A helical protein surface that mixes exposed hydrocarbon with charges of both signs poses a double problem. A binder has to cover the nonpolar parts closely, while offering a partner to any polar group that it cuts off from water. The surface here belongs to a phage protein from Asinivirinae, and the binder is a helical miniprotein of 93 residues. All structures and binding effects described below are predicted by computation, and none has been measured.

Target sequence: MEDWKVRLVEEYKQLLERMEKLSIALSKEEFYEKVGRVQHFYMVSQYTGMRIYKEALEDRLKDLGIKVE

Starting binder: NKLFYKYQFRLQSSRNFANYFLNKLKNARKKFYDTLKEKAKKYKEEFEDLIDDAEDVIEKEDFSEDEEKELKELIKELKGLIKDLEKAAAKLQ

Folding the sequences together gives this model.
Amino acid sequence: MEDWKVRLVEEYKQLLERMEKLSIALSKEEFYEKVGRVQHFYMVSQYTGMRIYKEALEDRLKDLGIKVE
Amino acid sequence: NKLFYKYQFRLQSSRNFANYFLNKLKNARKKFYDTLKEKAKKYKEEFEDLIDDAEDVIEKEDFSEDEEKELKELIKELKGLIKDLEKAAAKLQ
Repeated sequence: MEDWKVRLVEEYKQLLERMEKLSIALSKEEFYEKVGRVQHFYMVSQYTGMRIYKEALEDRLKDLGIKVE
Repeated sequence: NKLFYKYQFRLQSSRNFANYFLNKLKNARKKFYDTLKEKAKKYKEEFEDLIDDAEDVIEKEDFSEDEEKELKELIKELKGLIKDLEKAAAKLQ
């Protein structure tokens, strides 16, 4: 597989890992208390951006015929 | 109630994404109609499952009056966005 396609798969996997960690943190009361209301609000916005990014990477992978497990 | 932040986040995140996707449907190019219709169906199912989960949790858990009000308002917003998504997807012909 071409190098840039390998990097695309790696980029997608890294994004999924970061999204999972962020979603777990944002779901917890103690995290909200730690970072505060304003940071929590922006981090929810950050997660929304990551979801948009995820959709784009999935579309690129599908167009290329690449399956990611 | 500890579950409040879990469902607040899940509902807020879904509302935000639904708004994004609704705009994408309204600006859709004909080349992508079939793909976007399929995604609309998938996301609608995801949002409906979340709403069912959240409504069940509100019934089973002891949320404060303010917490319950906020979750119900987010649910109402998401239900409205689901209807908007259905309408926008139906126009892709």

In the starting model, the binder's first helix lies along the site. Its Tyr5 rests against the target's Glu29 and Tyr32, and its Phe9 against Ser23, Leu26 and Tyr47. Farther along, binder Asn16 hydrogen-bonds to target Thr48, and binder Phe17 lies on Arg51 and Ile52. The binder's Tyr20 and Lys24, with Lys39 and Tyr43 from the second helix, gather around target Glu55, while binder Glu46 pairs with target Arg51. Each mutant is made from the running best, initially this design, and compared with it. Replacements always refer to the binder.

Y43N/E46Y is computed to be unfavorable. Both positions are in the second helix. Asn43 gives up the tyrosine's hydrogen bond to target Glu55, and Tyr46 only grazes target Arg51, where the glutamate forms a salt bridge. Binder Ser13 and Ser14 pick up hydrogen bonds to that arginine, but these apparently do not make up for the losses.

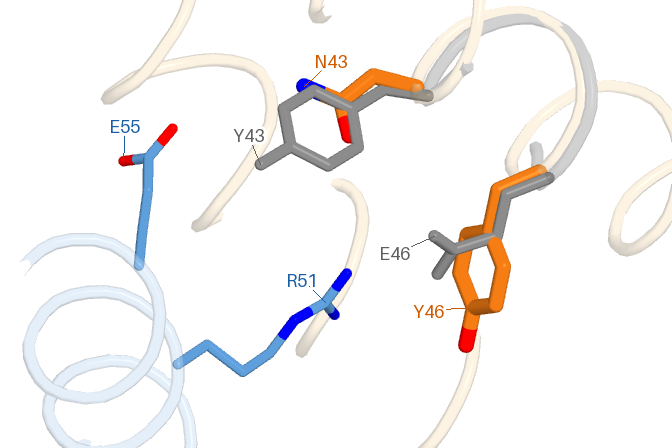
Y43N/E46Y beside target Arg51 and Glu55, with old side chains in gray, new ones in orange and target residues in blue. The close-ups each come from a single predicted structure, whose polar contacts are dashed; the description keeps to bonds found in a majority of the models.

The calculation favors K6V/Q8L/K30P. Near the start of the first helix, Val6 has only a light touch on target Ser27, and the backbone hydrogen bond made by Lys6 is gone. Leu8 brushes target Tyr32 as well as the His40 that glutamine brushes, and binder Ser13 settles against target Tyr47. Position 30, in the second helix, has no lasting target contact as either lysine or proline. A leucine may suit the neighboring rings better than an amide does, but these modest changes do not clearly explain the gain. All three replacements are carried into the new running best.

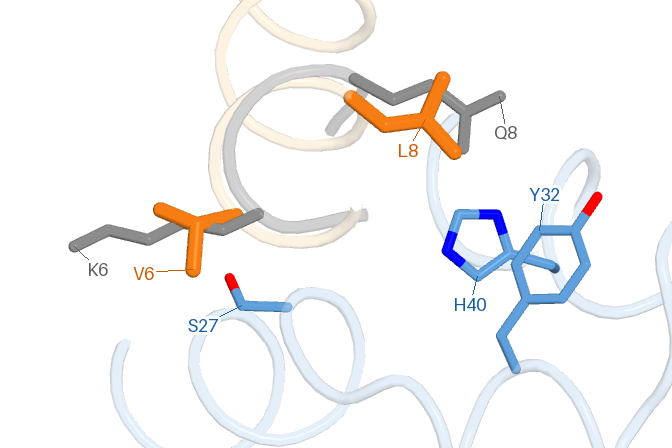
K6V and Q8L with target Ser27, Tyr32 and His40.

S14Q/F17Q, in the middle of the first helix, is disfavored by the calculation. Gln14 loses the serine's faint contact with target Arg51. Gln17 still lies against that arginine but, unlike the phenyl ring, does not cover target Ile52. Binder Tyr20 and Lys24 also lose their bonds to target Glu55, which suggests that the ring helps to seat this whole stretch of helix.

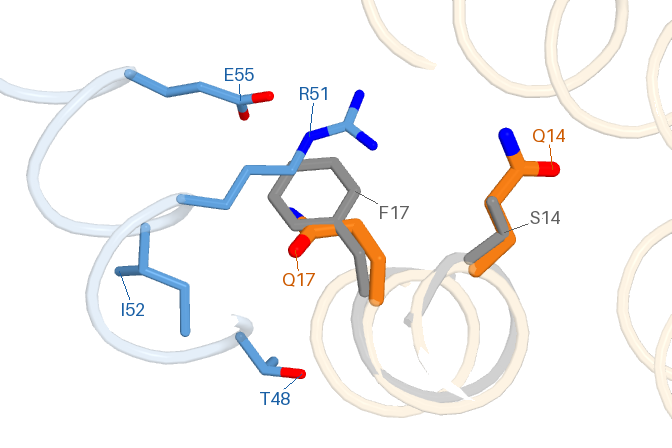
F17Q and S14Q near target Thr48, Arg51, Ile52 and Glu55.

For V6Y/F9T, the computed effect is unfavorable. Tyr6 makes fuller contact with target Ser27 than valine does, and binder Arg10 gains hydrogen bonds to target Ser23 and Ser27. Thr9 touches target Leu26 and Val44 but gives up the phenylalanine's packing on Ser23 and Tyr47. A short, branched side chain probably cannot fill the space of the ring.

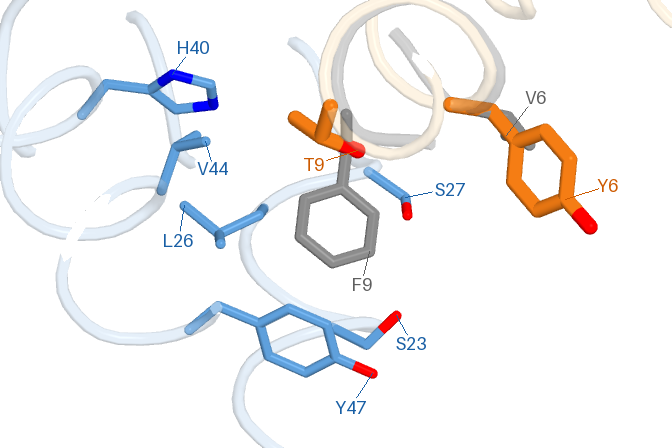
F9T and V6Y among target Ser23, Leu26, Ser27, His40, Val44 and Tyr47.

Y5W/F17D/Y20V is computed to be strongly unfavorable. Trp5 lies on the same target residues as Tyr5 in the running best: Lys28, Glu29 and Tyr32. Asp17 trades the ring's packing on target Arg51 and Ile52 for a salt bridge to the arginine. Val20 keeps contact with Ile52 but has no hydroxyl for target Glu55, and binder Lys39 lets go of that glutamate too. The contacts point toward positions 17 and 20 as the likelier source of the penalty.

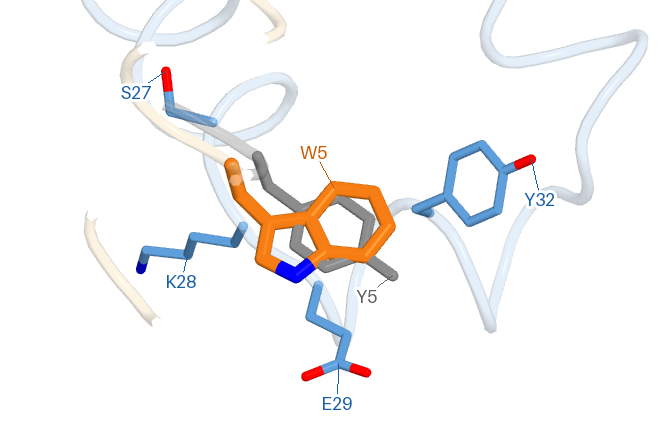
Y5W against target Ser27, Lys28, Glu29 and Tyr32.

The calculation also strongly disfavors S14A/F17D. Ala14 makes no stable target contact. Asp17 both touches and pairs with target Arg51, and binder Glu70 gains a salt bridge to target Arg37. Yet position 17 again leaves target Ile52, and binder Tyr20 and Lys24 lose their bonds to Glu55. An exposed ion pair must compete with water, so it may be poor payment for lost nonpolar packing.

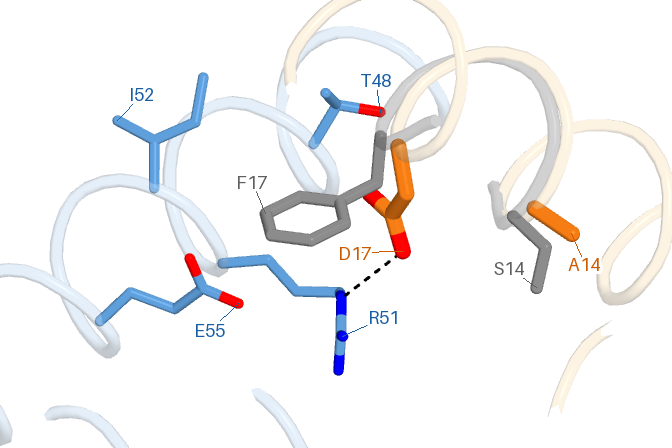
F17D and S14A with target Thr48, Arg51, Ile52 and Glu55.

Y20M/F21K/K39Y comes out as highly unfavorable in the calculation. Met20 retains the tyrosine's contact with target Ile52 without its hydrogen bond to Glu55. Lys21 forms a salt bridge to that glutamate, which Phe21 scarcely reaches. Tyr39 lies on target Glu55 and Asp59 and hydrogen-bonds to the latter, but lacks the charge with which Lys39 pairs with both. Binder Asn16 also loses its hydrogen bond to target Thr48. Moving the positive charge evidently fails to reproduce the original network.

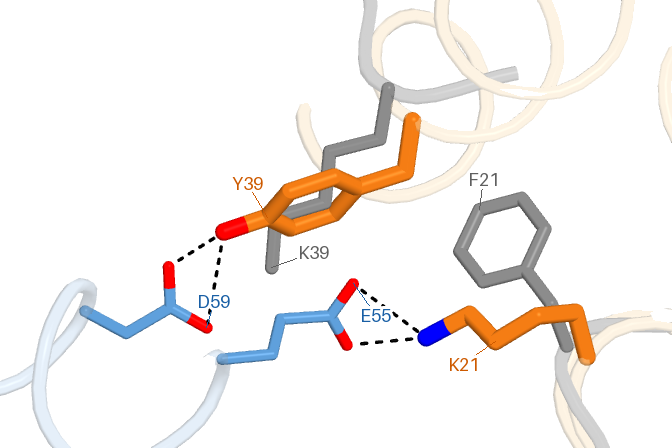
K39Y and F21K facing target Glu55 and Asp59.

F9L/E38D is strongly disfavored by the calculation, although both replacements are conservative. Leu9 keeps the ring's neighbors, target Ser23, Leu26 and Tyr47, and adds Val44. In the second helix, Asp38 loses the glutamate's marginal contact with target Lys62. The contacts do not account for so large a penalty. A flat ring may fit better at position 9, or aspartate may weaken the helix, and this mutant cannot separate the two.

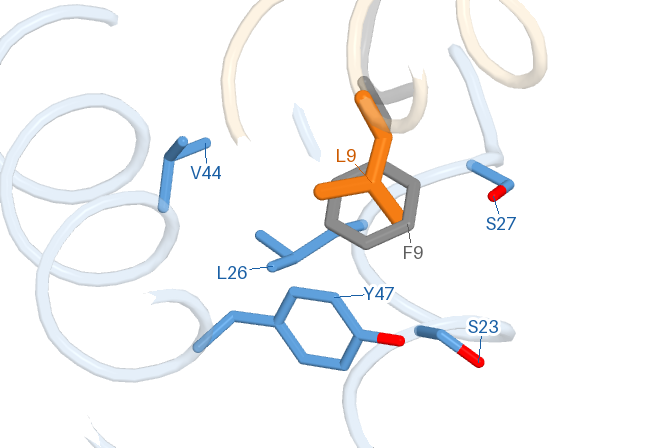
F9L surrounded by target Ser23, Leu26, Ser27, Val44 and Tyr47.

With N16I/F17N/Y43M, the computed change is very unfavorable. Ile16 spreads over target Phe41, Ser45 and Thr48 but cannot hydrogen-bond to the threonine as asparagine does. Asn17 touches Thr48 in place of Arg51 and Ile52, and Met43 has no persistent target contact. Target Glu55 is thereby deprived of its bond from binder Tyr43, and those from Tyr20 and Lys24 go as well. The added nonpolar contact seems too little to offset this.

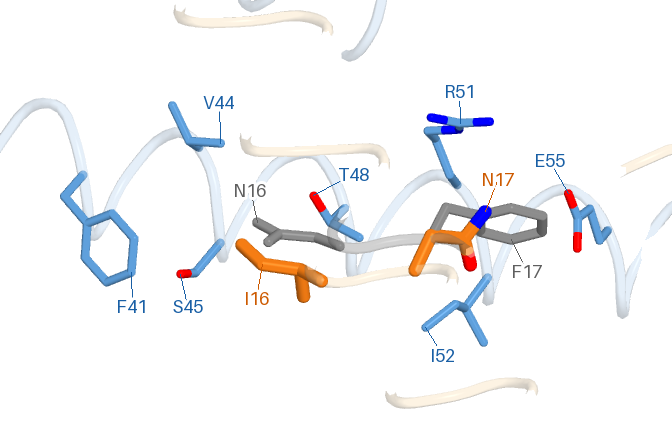
N16I and F17N with target Phe41, Val44, Ser45, Thr48, Arg51, Ile52 and Glu55.

K39R/E46Q is computed to be strongly unfavorable. Arg39 preserves the lysine's salt bridges to target Glu55 and Asp59. Gln46 is nearly the shape of glutamate but is uncharged, and it no longer holds target Arg51. That lost pairing is the most evident explanation, although a cost from the bulkier arginine cannot be excluded.

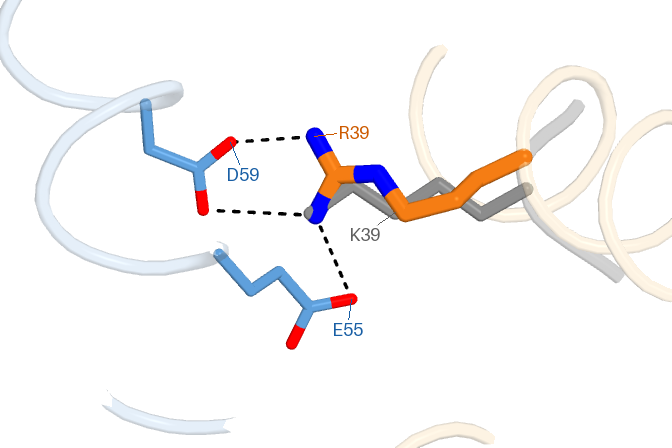
K39R next to target Glu55 and Asp59.

The calculation disfavors V6I/F17H/E46K by a wide margin. Ile6, like valine, just skims target Ser27. His17 lies on target Arg51 and hydrogen-bonds to it, but this smaller, more polar ring loses the contact with Ile52, and binder Tyr20 and Lys24 again release Glu55. Lys46 puts a positive charge where the arginine's acidic partner belongs and makes no lasting contact. Either of the latter two replacements could plausibly be costly.

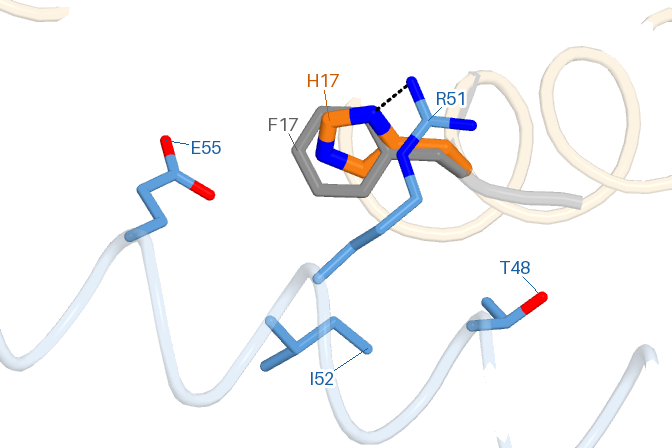
F17H near target Thr48, Arg51, Ile52 and Glu55.

V6T/E46L/E70M is likewise computed to be highly unfavorable. With Thr6, the backbone hydrogen bond to target Ser27 returns. Position 70, in the third helix, stays clear of the target before and after. Leu46 abandons the salt bridge to target Arg51, and binder Ser13 and Ser14 hydrogen-bond to the arginine instead. As with Tyr46, neutral partners appear to be an inadequate substitute for a carboxylate.

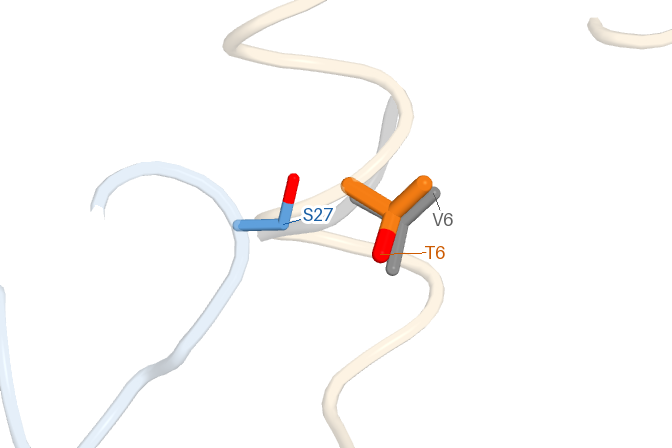
V6T beside target Ser27.

F9Y/S13L/N16L is heavily disfavored by the calculation. The binder shifts on the target, so that Tyr9 meets target Phe41 in place of Ser23, Leu26 and Tyr47. Leu13 lies on target Val44, Ser45 and Thr48, whereas serine lies on Tyr47, and Leu16 lacks the asparagine's hydrogen bond to Thr48. Binder Tyr5 also leaves target Glu29 and Tyr32. Added bulk along this face of the helix may be incompatible with the original fit.

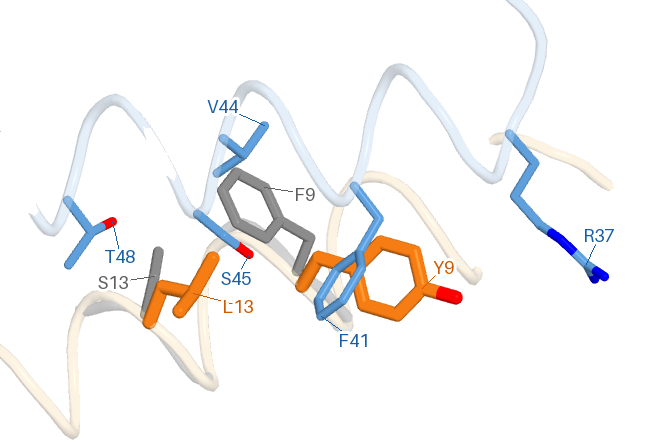
F9Y and S13L with target Arg37, Phe41, Val44, Ser45 and Thr48, the old binder being overlaid on the new pose.

For F9Q/F17E/Y20F, the computed outcome is strongly unfavorable. Of the ring's contacts, Gln9 keeps only target Leu26. Glu17 pairs with target Arg51 but leaves Ile52 and brings a negative charge close to Glu55. Phe20 still covers Ile52, though without a hydroxyl it cannot bond to Glu55. Lost packing, charge repulsion and the missing hydrogen bond may all contribute.

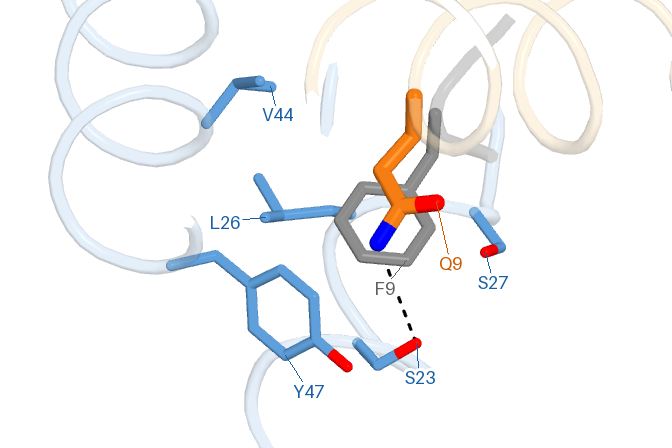
F9Q among target Ser23, Leu26, Ser27, Val44 and Tyr47.

Q12M/S13A is computed to be favorable. In the first helix, Gln12 makes only glancing contact with target His40 and Val44, whereas Met12 packs against Phe41 and Val44. Ala13 keeps the serine's contact with target Tyr47. Binder Leu8 now sits more firmly on target His40, and binder Glu70 pairs with target Arg37. A flexible nonpolar chain probably suits the Phe41 patch, while alanine stays small and supports a helix, though their shares cannot be separated. Both replacements join the running best.

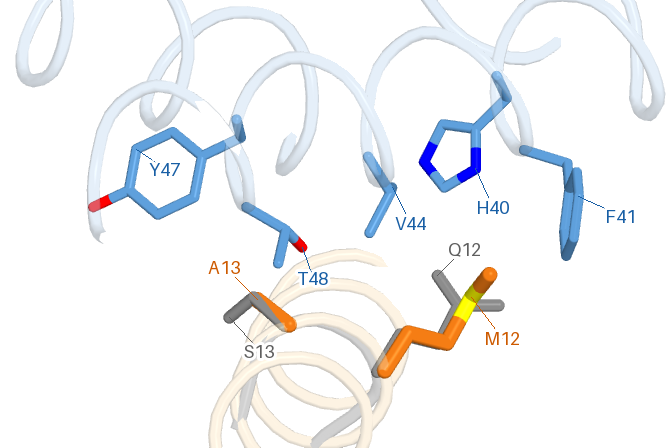
S13A and Q12M with target His40, Phe41, Val44, Tyr47 and Thr48.

The calculation strongly disfavors F9T/F17T/Y20V. Thr9 hydrogen-bonds to target His40 and the backbone of Leu26 but loses the packing on Ser23 and Tyr47. Thr17 touches target Arg51 without Ile52, and Val20 touches Ile52 without bonding to Glu55. Binder Ala13 also comes away from target Tyr47. These short, branched side chains, which are also poor helix formers, seem unable to stand in for the rings.

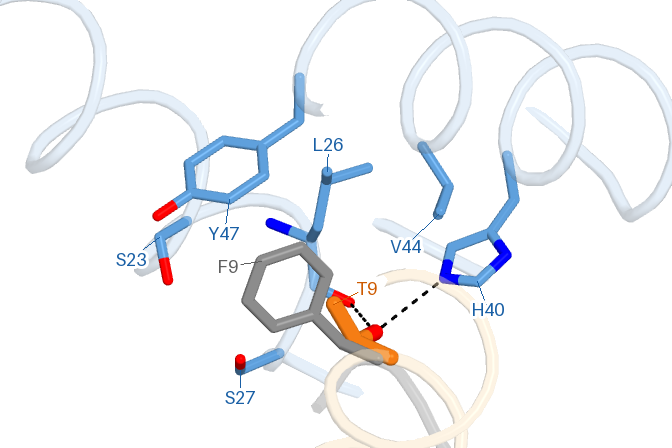
F9T with target Ser23, Leu26, Ser27, His40, Val44 and Tyr47.

The best design overall therefore carries K6V/Q8L/Q12M/S13A/K30P. It is favored over the start by the calculation, and its interface is predicted with confidence.

Final binder: NKLFYVYLFRLMASRNFANYFLNKLKNARPKFYDTLKEKAKKYKEEFEDLIDDAEDVIEKEDFSEDEEKELKELIKELKGLIKDLEKAAAKLQ

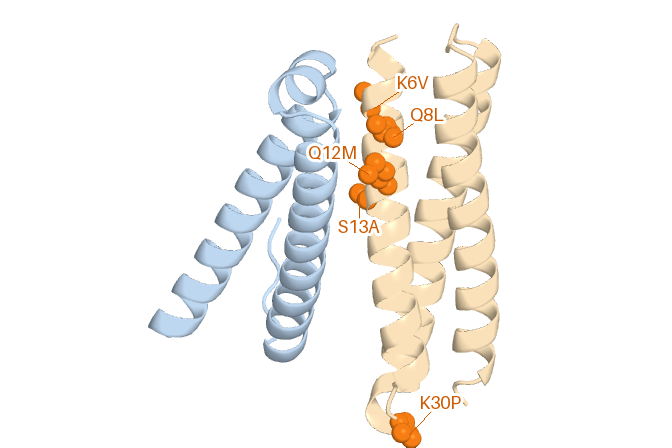
The whole final complex, with the target in pale blue, the binder in pale orange and side chains that differ from the start as orange spheres.

Since the replacements always come in groups, advice on any one position is an inference. The predictions favor a first helix that presents Phe9 to the target's Leu26 and Tyr47, and Phe17 to its Arg51 and Ile52. They also favor nonpolar Leu8 and Met12 over the target's Tyr32, His40, Phe41 and Val44, with a small residue at binder position 13, an aromatic one at position 5, and Asn16 to hydrogen-bond with target Thr48. Toward the charged end of the site, the preferred binder keeps Tyr20, Tyr43, Lys24 and Lys39 around target Glu55, with Lys39 also reaching Asp59, and offers the negative charge of Glu46 to target Arg51. The calculation argues against trading either phenylalanine for a smaller or more polar side chain, crowding position 13, removing the charge at position 46, or stripping target Glu55 of its partners, even when new hydrogen bonds or salt bridges appear in exchange.